# Designing a nanobody against an archaeal UPF0235 protein

The target is EYG36_05570, a UPF0235 protein from Archaea. The site spans several strands, neighbouring loops and helices, and the C-terminal tail.

Target sequence: MPPDWLREADGASILDIYVQASANKTEIIGIEPWRERLKISVTARPRGGEANREVLQALAEWTGARASELSIVSGHSSRRKSVRIERIGPSRINALLED

Starting nanobody: EVQLVESGGGVVQPGGSLRLSCAASGFTISEHDMYWYRQAAGIERELIASIDYDGETFYVKSVKGRFTISRDNSENTMYLQMNSLRAEDTGLYYCAKPRPIYSPGVGHPSGRNPYWGQGTLVTVSS

The two are predicted to dock like this:
């Protein structure tokens, strides 16, 4: 069954994420089934745009995507965000989670 | 070195209460997500409760309203208060510290299992 937090759109992936700001480390934490989102911690404060940049940079590094291939498509000022990653399909994201 | 030690298990009658403790060392418990799992005989461990870095809590339906997770940061200890215990709550209870999937600059950590304690046994019987 396809996961609720990960969708395909035109060869890209849409990830529903939950962002915990002001953390001690930036990390891709894991899937939270009760939120149906990928949890990501960042060190930046919750406001000012720095958290969003940190999230995109961590996702780019994790997936191997270029920074220009990632964008926030909803939730710019919310802990609950959706991120589009161009040219990477859900099967590649799932492979990263399994390994 | 991360260590987790569960305690407070025992034998209790249905309707009774127990408070489990999870003493942490090698890290600061308030800086991490922390989980309680339980395992009945012959069944896989199941997540039953969690507490986020921010203090937000989650409980599975079978324990919601009966169990309460909390922390004492000065003692670096997490607790699980278990009320209105039932026979189906019998099992080995573990606290856990999850391992992240990916840390920038470090990559994927070796091993995918959470850090676990040895567990504390809870038996609910008449």
């Amino acid at each position: 069954m396809p996961p609720d937090w990960l969708r395909e759109a035109d060869g890209a992936s849409i990830l529903d994420i939950y962002v915990q700001a002001s953390a001690n480390k930036t990390e891709i934490i894991g899937i939270e089934p009760w939120r149906e989102r990928l949890k990501i911690s960042v060190t930046a404060r919750p406001r000012g745009g720095e958290a969003n940049r940190e999230v995109l940079q961590a996702l780019a590094e994790w997936t191997g995507a270029r920074a220009s291939e990632l964008s926030i498509v909803s939730g710019h000022s919310s802990r609950r965000k959706s991120v589009r990653i161009e040219r990477i399909g859900p099967s590649r994201i799932n492979a990263l989670l399994e390994d | 070195e991360v260590q987790l030690v569960e305690s407070g298990g025992g034998v209790v009658q249905p309707g009774g209460s127990l408070r489990l403790s999870c003493a942490a060392s090698g890290f600061t418990i308030s800086e991490h997500d922390m989980y309680w799992y339980r395992q009945a005989a012959g069944i896989e461990r199941e997540l039953i409760a969690s507490i986020d870095y921010d203090g937000e809590t989650f409980y599975v339906k079978s324990v919601k309203g009966r169990f309460t997770i909390s922390r004492d940061n000065s003692e670096n200890t997490m607790y699980l208060q278990m009320n209105s215990l039932r026979a189906e709550d019998t099992g080995l209870y573990y606290c856990a510290k999850p391992r992240p999937i990916y840390s920038p600059g470090v990559g994927h950590p070796s091993g995918r299992n959470p850090y676990w304690g040895q567990g504390t046994l809870v038996t609910v019987s008449s």

Numbering runs sequentially along each chain, without an antibody scheme. All structures and outcomes here are computed predictions, not measurements.

At the start, the binder's CDR3 pairs backbone to backbone with target I28 and I29, while acidic residues in CDR1 and CDR2 meet target R35, K39 and R79. Each step makes one or more swaps in the parent sequence, the best binder so far.

## Step 1: E31D

Were the binder to carry E31D, how would it fare?

Prediction: Likely on par with the parent sequence, which stays.

The shorter aspartate keeps the hydrogen bond to target N24 but stops packing against it. That packing appears dispensable.

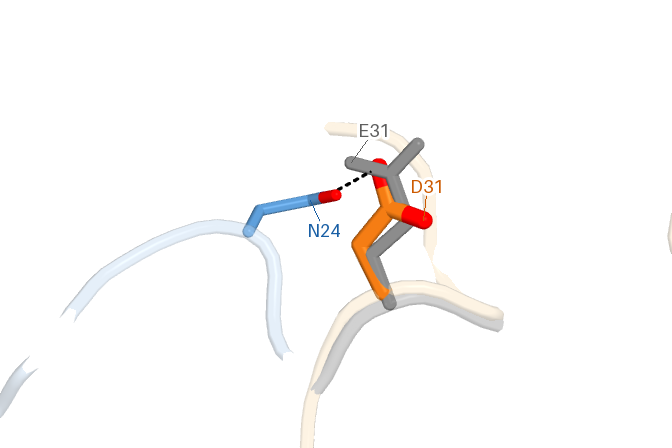
E31D beside target N24, with the old side chain gray, the new one orange and target residues blue. In every panel, a dashed line is a polar contact in that particular model; a bond that most other predictions lack is treated as absent in the text.

## Step 2: Y35A, I101F, G105I

Do Y35A, I101F and G105I make the association less stable?

Prediction: Yes, less stable, so none is kept.

Binder I101 nestles among target I28, I29, G30, W62 and L97. Phenylalanine reaches target I31 and L38 but loses the backbone bond to I29, perhaps because its bulk shifts the loop. Binder A35 and I105 make no lasting contact, and the blame cannot be apportioned.

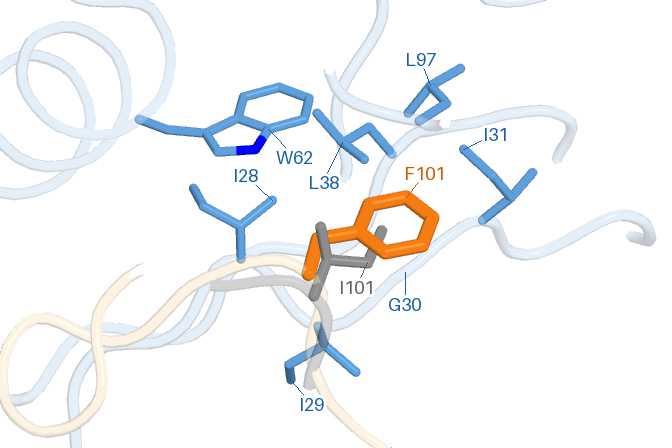
I101F among target I28, I29, I31, L38 and W62.

## Step 3: G105E

What is the verdict on G105E?

Prediction: Neutral, and glycine stays.

A backbone hydrogen bond to target E61 gives way to a glancing contact with K25. Other contacts come and go, possibly cancelling out.

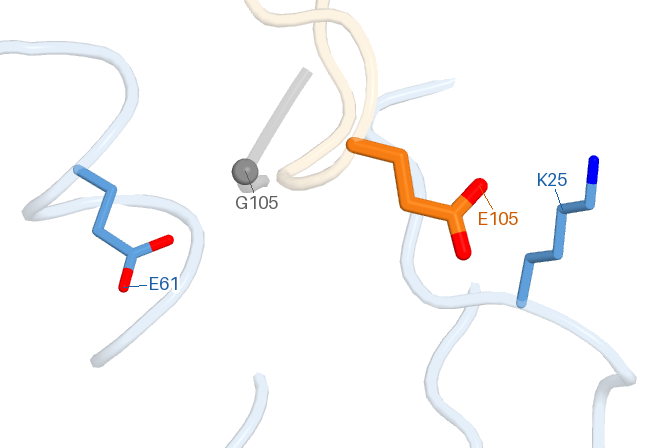
G105E with target K25 and E61.

## Step 4: I101L

Would I101L make binding worse or better?

Prediction: Neither, so isoleucine remains.

Leucine keeps the backbone bonds to target I28 and I29, though it no longer packs against I29, W62 or L97. An aliphatic side chain that preserves the pairing seems sufficient.

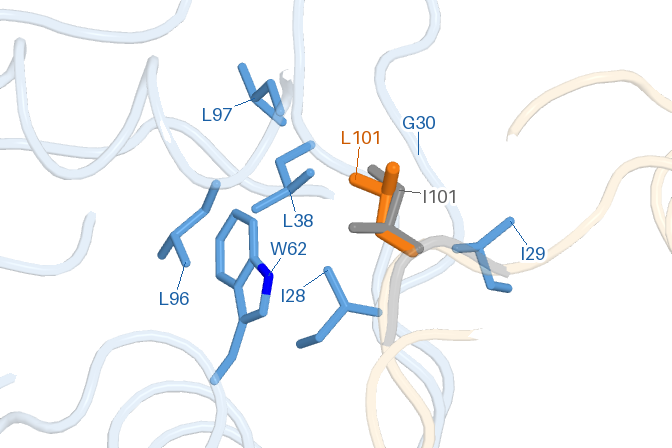
I101L near target I28, I29, G30, W62 and L97.

## Step 5: Y102E

Is there any binding penalty from Y102E?

Prediction: Yes, a large one, and the swap is dropped.

Binder Y102 pairs with the backbone of target I28, lies against I28, E61 and W62, and hydrogen-bonds to E61. With glutamate, the binder cannot be placed reliably. Losing the ring and bringing negative charge near target E61 are both plausible causes.

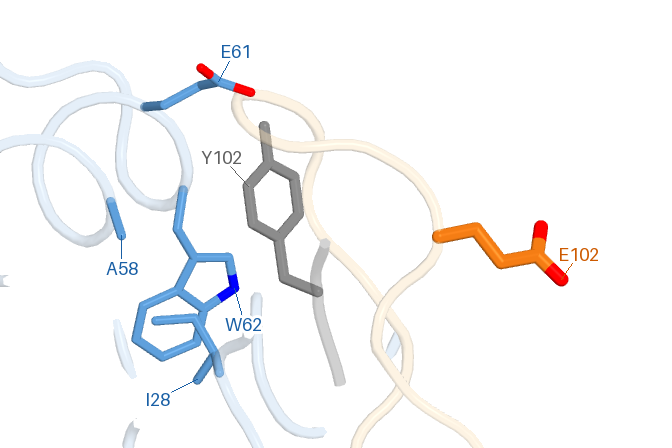
Y102E laid onto the parent's pose, with target I28, E61 and W62.

## Step 6: I101N

If we introduce I101N, should we expect improvement?

Prediction: No, expect a decline. The parent sequence stands.

Asparagine keeps the backbone pairing and adds hydrogen bonds to target W62 and the L96 backbone, but gives up packing against I28, I29, G30 and W62. Since leucine is tolerated, the likely cost is burying a polar amide in greasy surroundings.

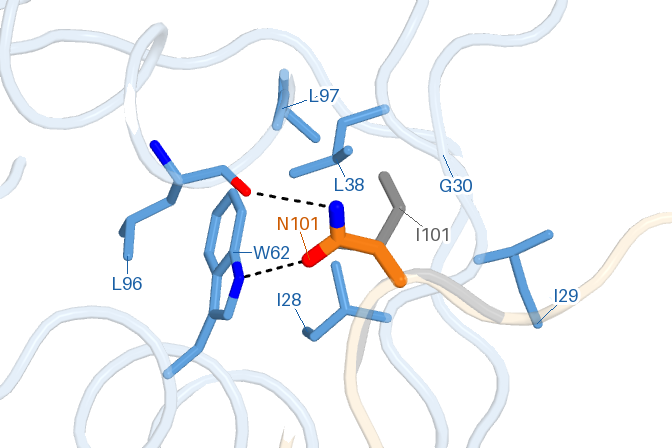
I101N among target I28, I29, W62, L96 and L97.

## Step 7: D54K, R99Y, R112G

How would a binder carrying D54K, R99Y and R112G fare?

Prediction: Likely far worse than the parent sequence, which stays.

D54K replaces a salt bridge to target R79 with contacts at A21 and S22. R112G releases the target's tail, L97 to D99, while binder position 99 only grazes target I29 either way. Binder E56 also loses its bridge to target R35. Lost charge pairing may matter, though no swap is isolated.

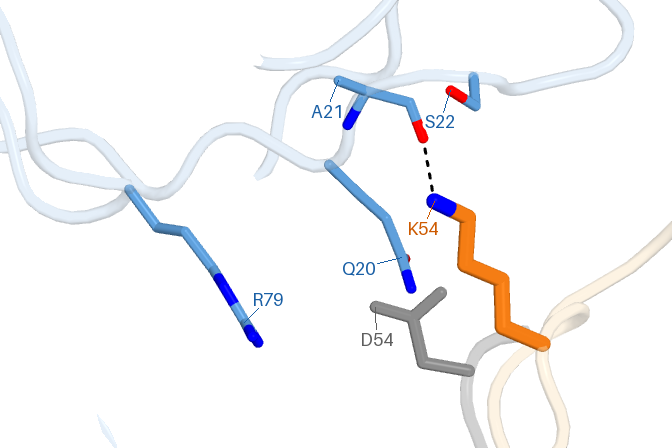
D54K with target A21, S22 and R79.

## Step 8: Y102P

Does Y102P destabilize the association?

Prediction: Yes, greatly, so tyrosine stays.

No dependable binding arrangement emerges. Proline lacks both the aromatic ring that meets target E61 and W62 and a backbone NH for strand pairing, so it probably undermines both interactions.

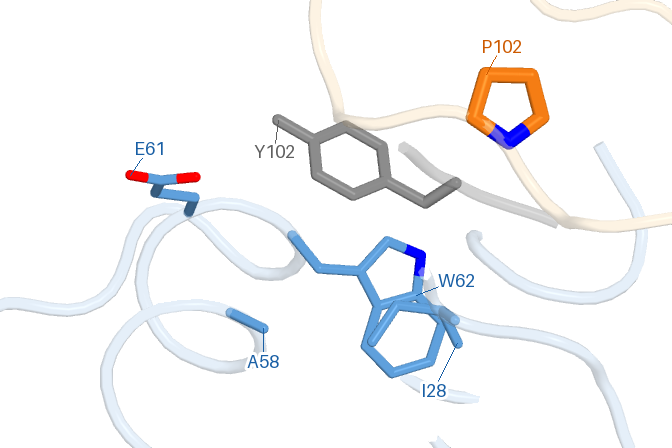
Y102P with target I28, E61 and W62.

## Step 9: Y53T, P100L, R112Y

What is the verdict on Y53T, P100L and R112Y?

Prediction: Detrimental, and all are discarded.

Y53T trades packing along target Q20, S22 and A23 for a hydrogen bond to Q20, and neighbouring binder D54 loses its bridge to target R79. Binder L100 covers target E27 and I29 as proline does, while R112Y narrows the tail contact to L97. Any of these swaps could contribute.

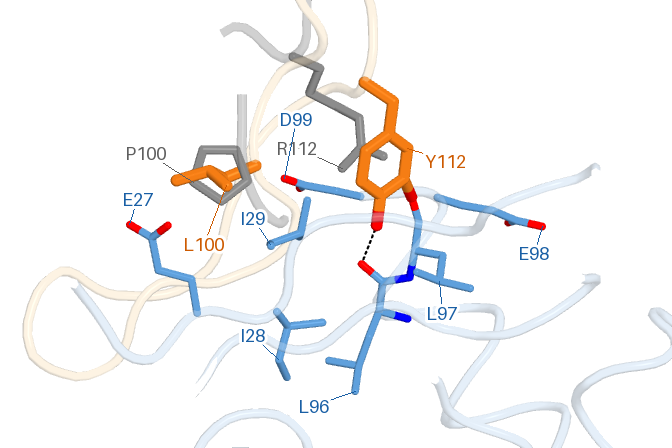
R112Y and P100L with target E27, I29, L97 and D99.

## Step 10: D52Q, D54K, R112F

Would D52Q, D54K and R112F make binding worse or better?

Prediction: Far worse, so the parent sequence stays.

D52Q exchanges salt bridges with target R35 and K39 for hydrogen bonds to E32 and K39. D54K loses target R79, and binder F112 merely brushes target L97. Removing a like charge near target E32 apparently cannot repay the combined losses.

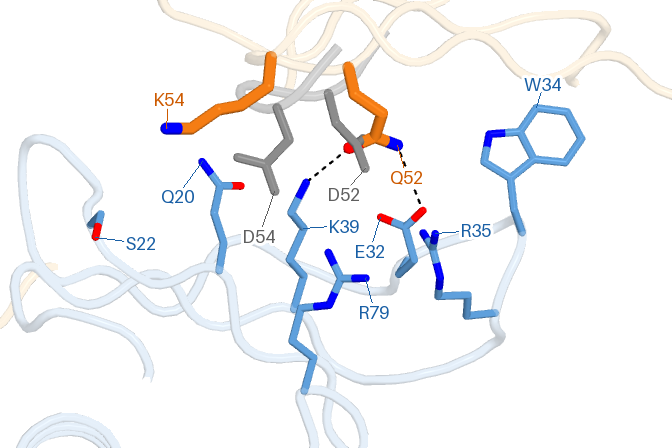
D52Q and D54K with target E32, R35, K39 and R79.

## Step 11: Y35M

Does Y35M carry a binding penalty?

Prediction: None, and no bonus either. Tyrosine remains.

Binder Y35 only skims target W34, and methionine finds no steady partner, so there seems little to lose.

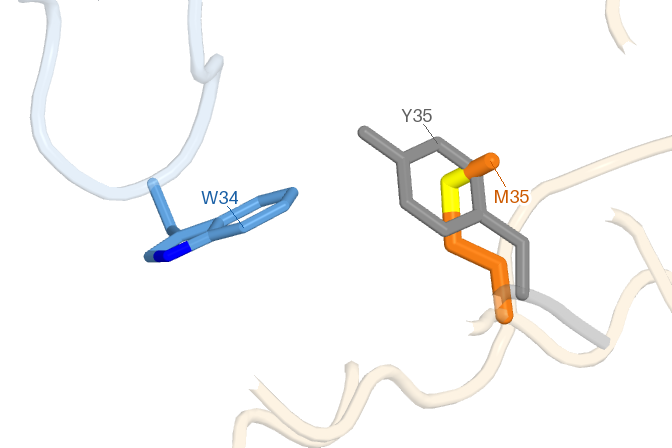
Y35M near target W34.

## Step 12: F58Y

Should we expect F58Y to improve the binder?

Prediction: No, expect no meaningful change. The swap is not kept.

Either ring rests against target W34. The added hydroxyl bonds to target R35, perhaps only replacing bonds to water.

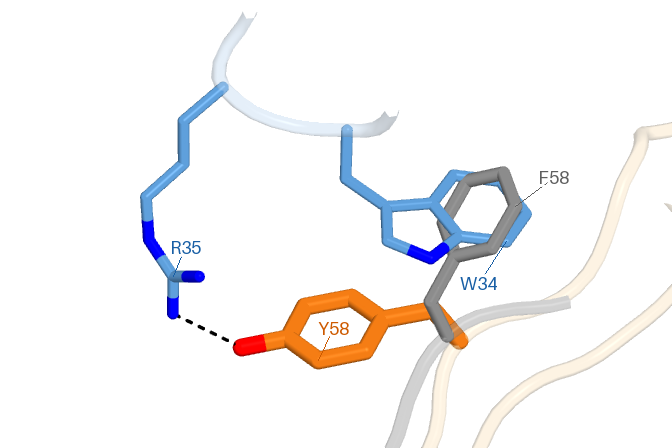
F58Y beside target W34 and R35.

## Step 13: H108M

How would the binder fare with H108M?

Prediction: Likely level with the parent sequence, which stays.

Histidine sits at the fringe of target W62, L96 and D99. Methionine packs against D99, but an acidic terminal residue presumably offers a hydrophobic side chain little.

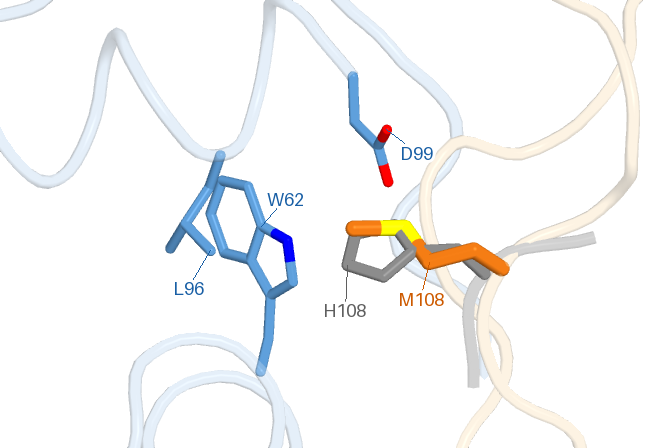
H108M with target W62, L96 and D99.

## Step 14: Y53G, E56W, S103H

Do Y53G, E56W and S103H make the complex less stable?

Prediction: Yes, stability falls, and none carries forward.

Y53G removes the ring lying along target Q20, S22 and A23, and E56W forfeits the salt bridge to target R35. S103H keeps the hydrogen bond to target E27 and adds packing. The CDR2 losses are plausible causes, though untested separately.

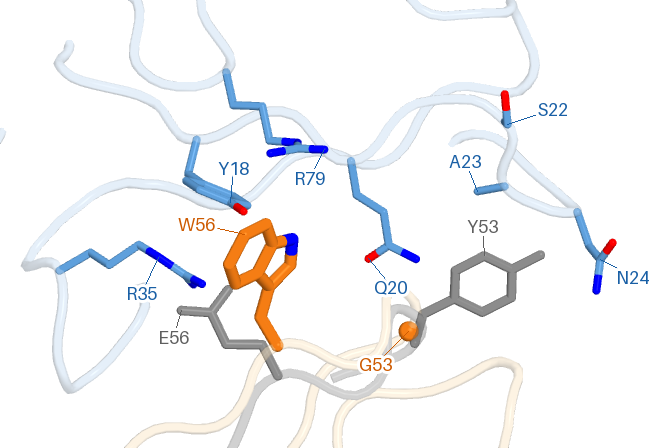
Y53G and E56W with target Q20, S22, A23 and R35.

## Step 15: R112H

What is the verdict on R112H?

Prediction: Neutral, so arginine stays.

Of arginine's contacts with target L97, E98 and D99, histidine retains only a hydrogen bond to the D99 backbone. A full grip on the tail seems unnecessary, which cautions against blaming binder position 112 for the earlier combined declines.

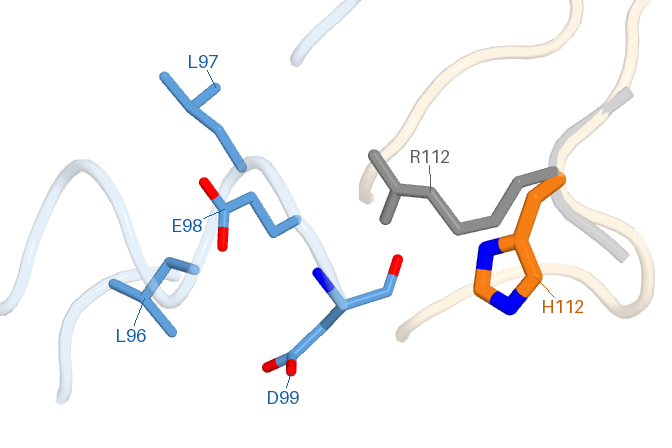
R112H beside target L97, E98 and D99.

## Step 16: H32N, P98M, P104I

Would H32N, P98M and P104I make binding worse or better?

Prediction: Far better. This becomes the parent sequence.

Binder P98 has no lasting target contact, whereas methionine lies across target I29, G30 and I31, a nonpolar stretch suited to its flexible, greasy chain. Binder P104 rests against target T26 and A58. Isoleucine keeps those contacts, reaches E61 and forms a backbone bond with T26, plausibly because it has the NH that proline lacks.

Binder position 32 stays off the target before and after. Extended pairing and hydrophobic cover probably explain the gain, but no single swap can claim it.

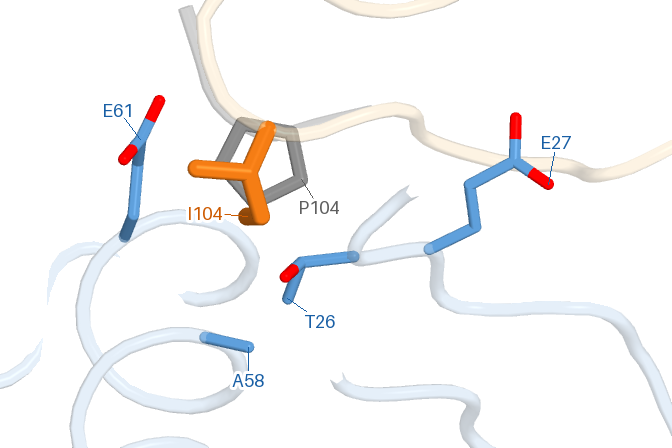
P104I with target T26, E27, A58 and E61.

## Step 17: P100W, Y102N, I104H

Is there any binding penalty from P100W, Y102N and I104H?

Prediction: Yes, a large one. The parent sequence holds.

The replaced residues line the target from T26 to I29, and the variant has no trustworthy bound position. Given steps 5 and 8, losing binder Y102 may suffice, although the other swaps could add to the damage.

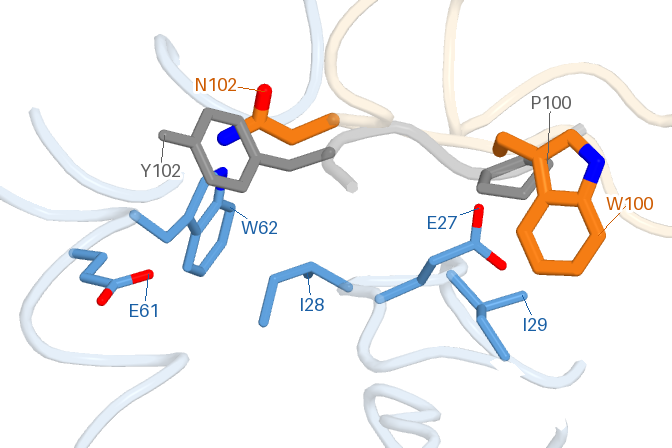
Y102N and P100W with target E27, I28, I29, E61 and W62.

## Step 18: P109N

If we introduce P109N, should we expect improvement?

Prediction: Yes, improvement is expected, and the swap joins the parent sequence.

Neither residue steadily touches the target, and binder I101 even loses packing against target I28. The contacts do not explain this gain.

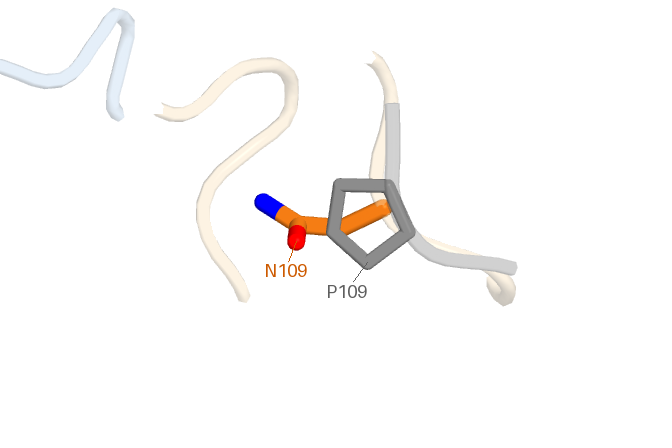
P109N, with no target residue close enough to draw.

## Step 19: Y35I, Y102K, R112K

Were the binder to carry Y35I, Y102K and R112K, how would it fare?

Prediction: Likely far worse than the parent sequence, which stays.

Binder K102 keeps the backbone bond to target I28 and packing with I28 and W62, but loses E61 despite their opposite charges. Y35I shifts contact from target P33 to W34, and R112K loses a hydrogen bond to the target's E98 backbone. The missing ring at binder position 102 is again the leading suspect, though it is not isolated here.

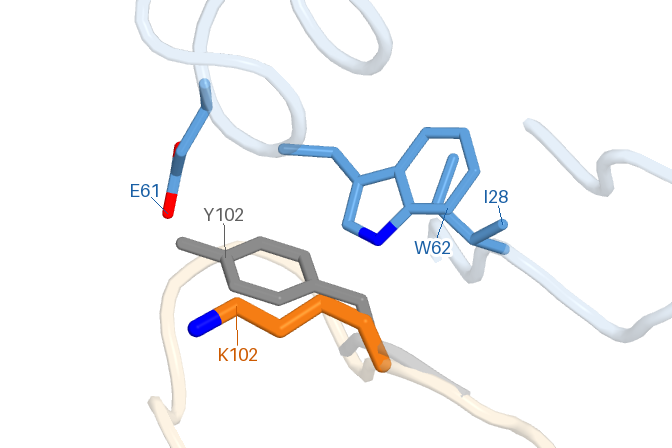
Y102K with target I28, E61 and W62.

## What this target wants

The best design carries H32N, P98M, P104I and P109N. It is predicted to bind far better than the start, with a confidently modelled interface.

Final sequence: EVQLVESGGGVVQPGGSLRLSCAASGFTISENDMYWYRQAAGIERELIASIDYDGETFYVKSVKGRFTISRDNSENTMYLQMNSLRAEDTGLYYCAKMRPIYSIGVGHNSGRNPYWGQGTLVTVSS

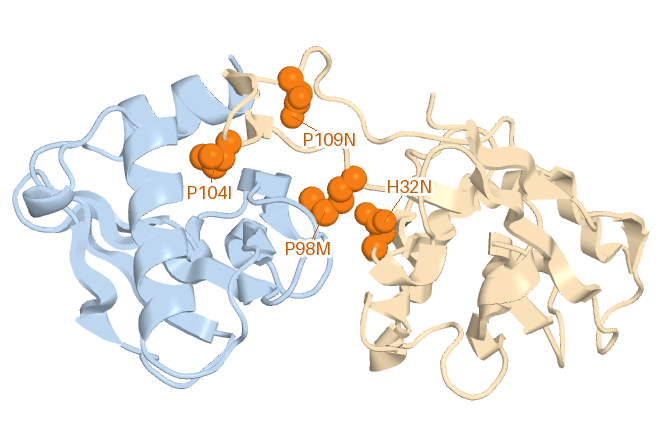
The final complex, with the target pale blue, the binder pale orange and side chains that differ from the start as orange spheres.

The predictions favor a CDR3 that pairs with the backbone of target T26, I28 and I29 and covers the nonpolar surface alongside. On the binder, that means tyrosine at 102 against target E61 and W62, and isoleucine or leucine at 101. Hydrophobic M98 and I104 are favored as a set with N32, and N109 helps without direct contact.

They also favor keeping binder D33, D52, D54 and E56 acidic opposite target K39, R35 and R79, though that evidence comes from contacts and combined swaps. Aromatic rings appear to suit binder 53, against target Q20, and binder 58, against target W34.

Binder positions 31, 35, 105, 108 and 112 tolerate the single swaps tried, without benefit. The changes to avoid, on these predictions, are replacing Y102, putting a polar residue at 101, and stripping CDR2 of its acids or the ring at 53.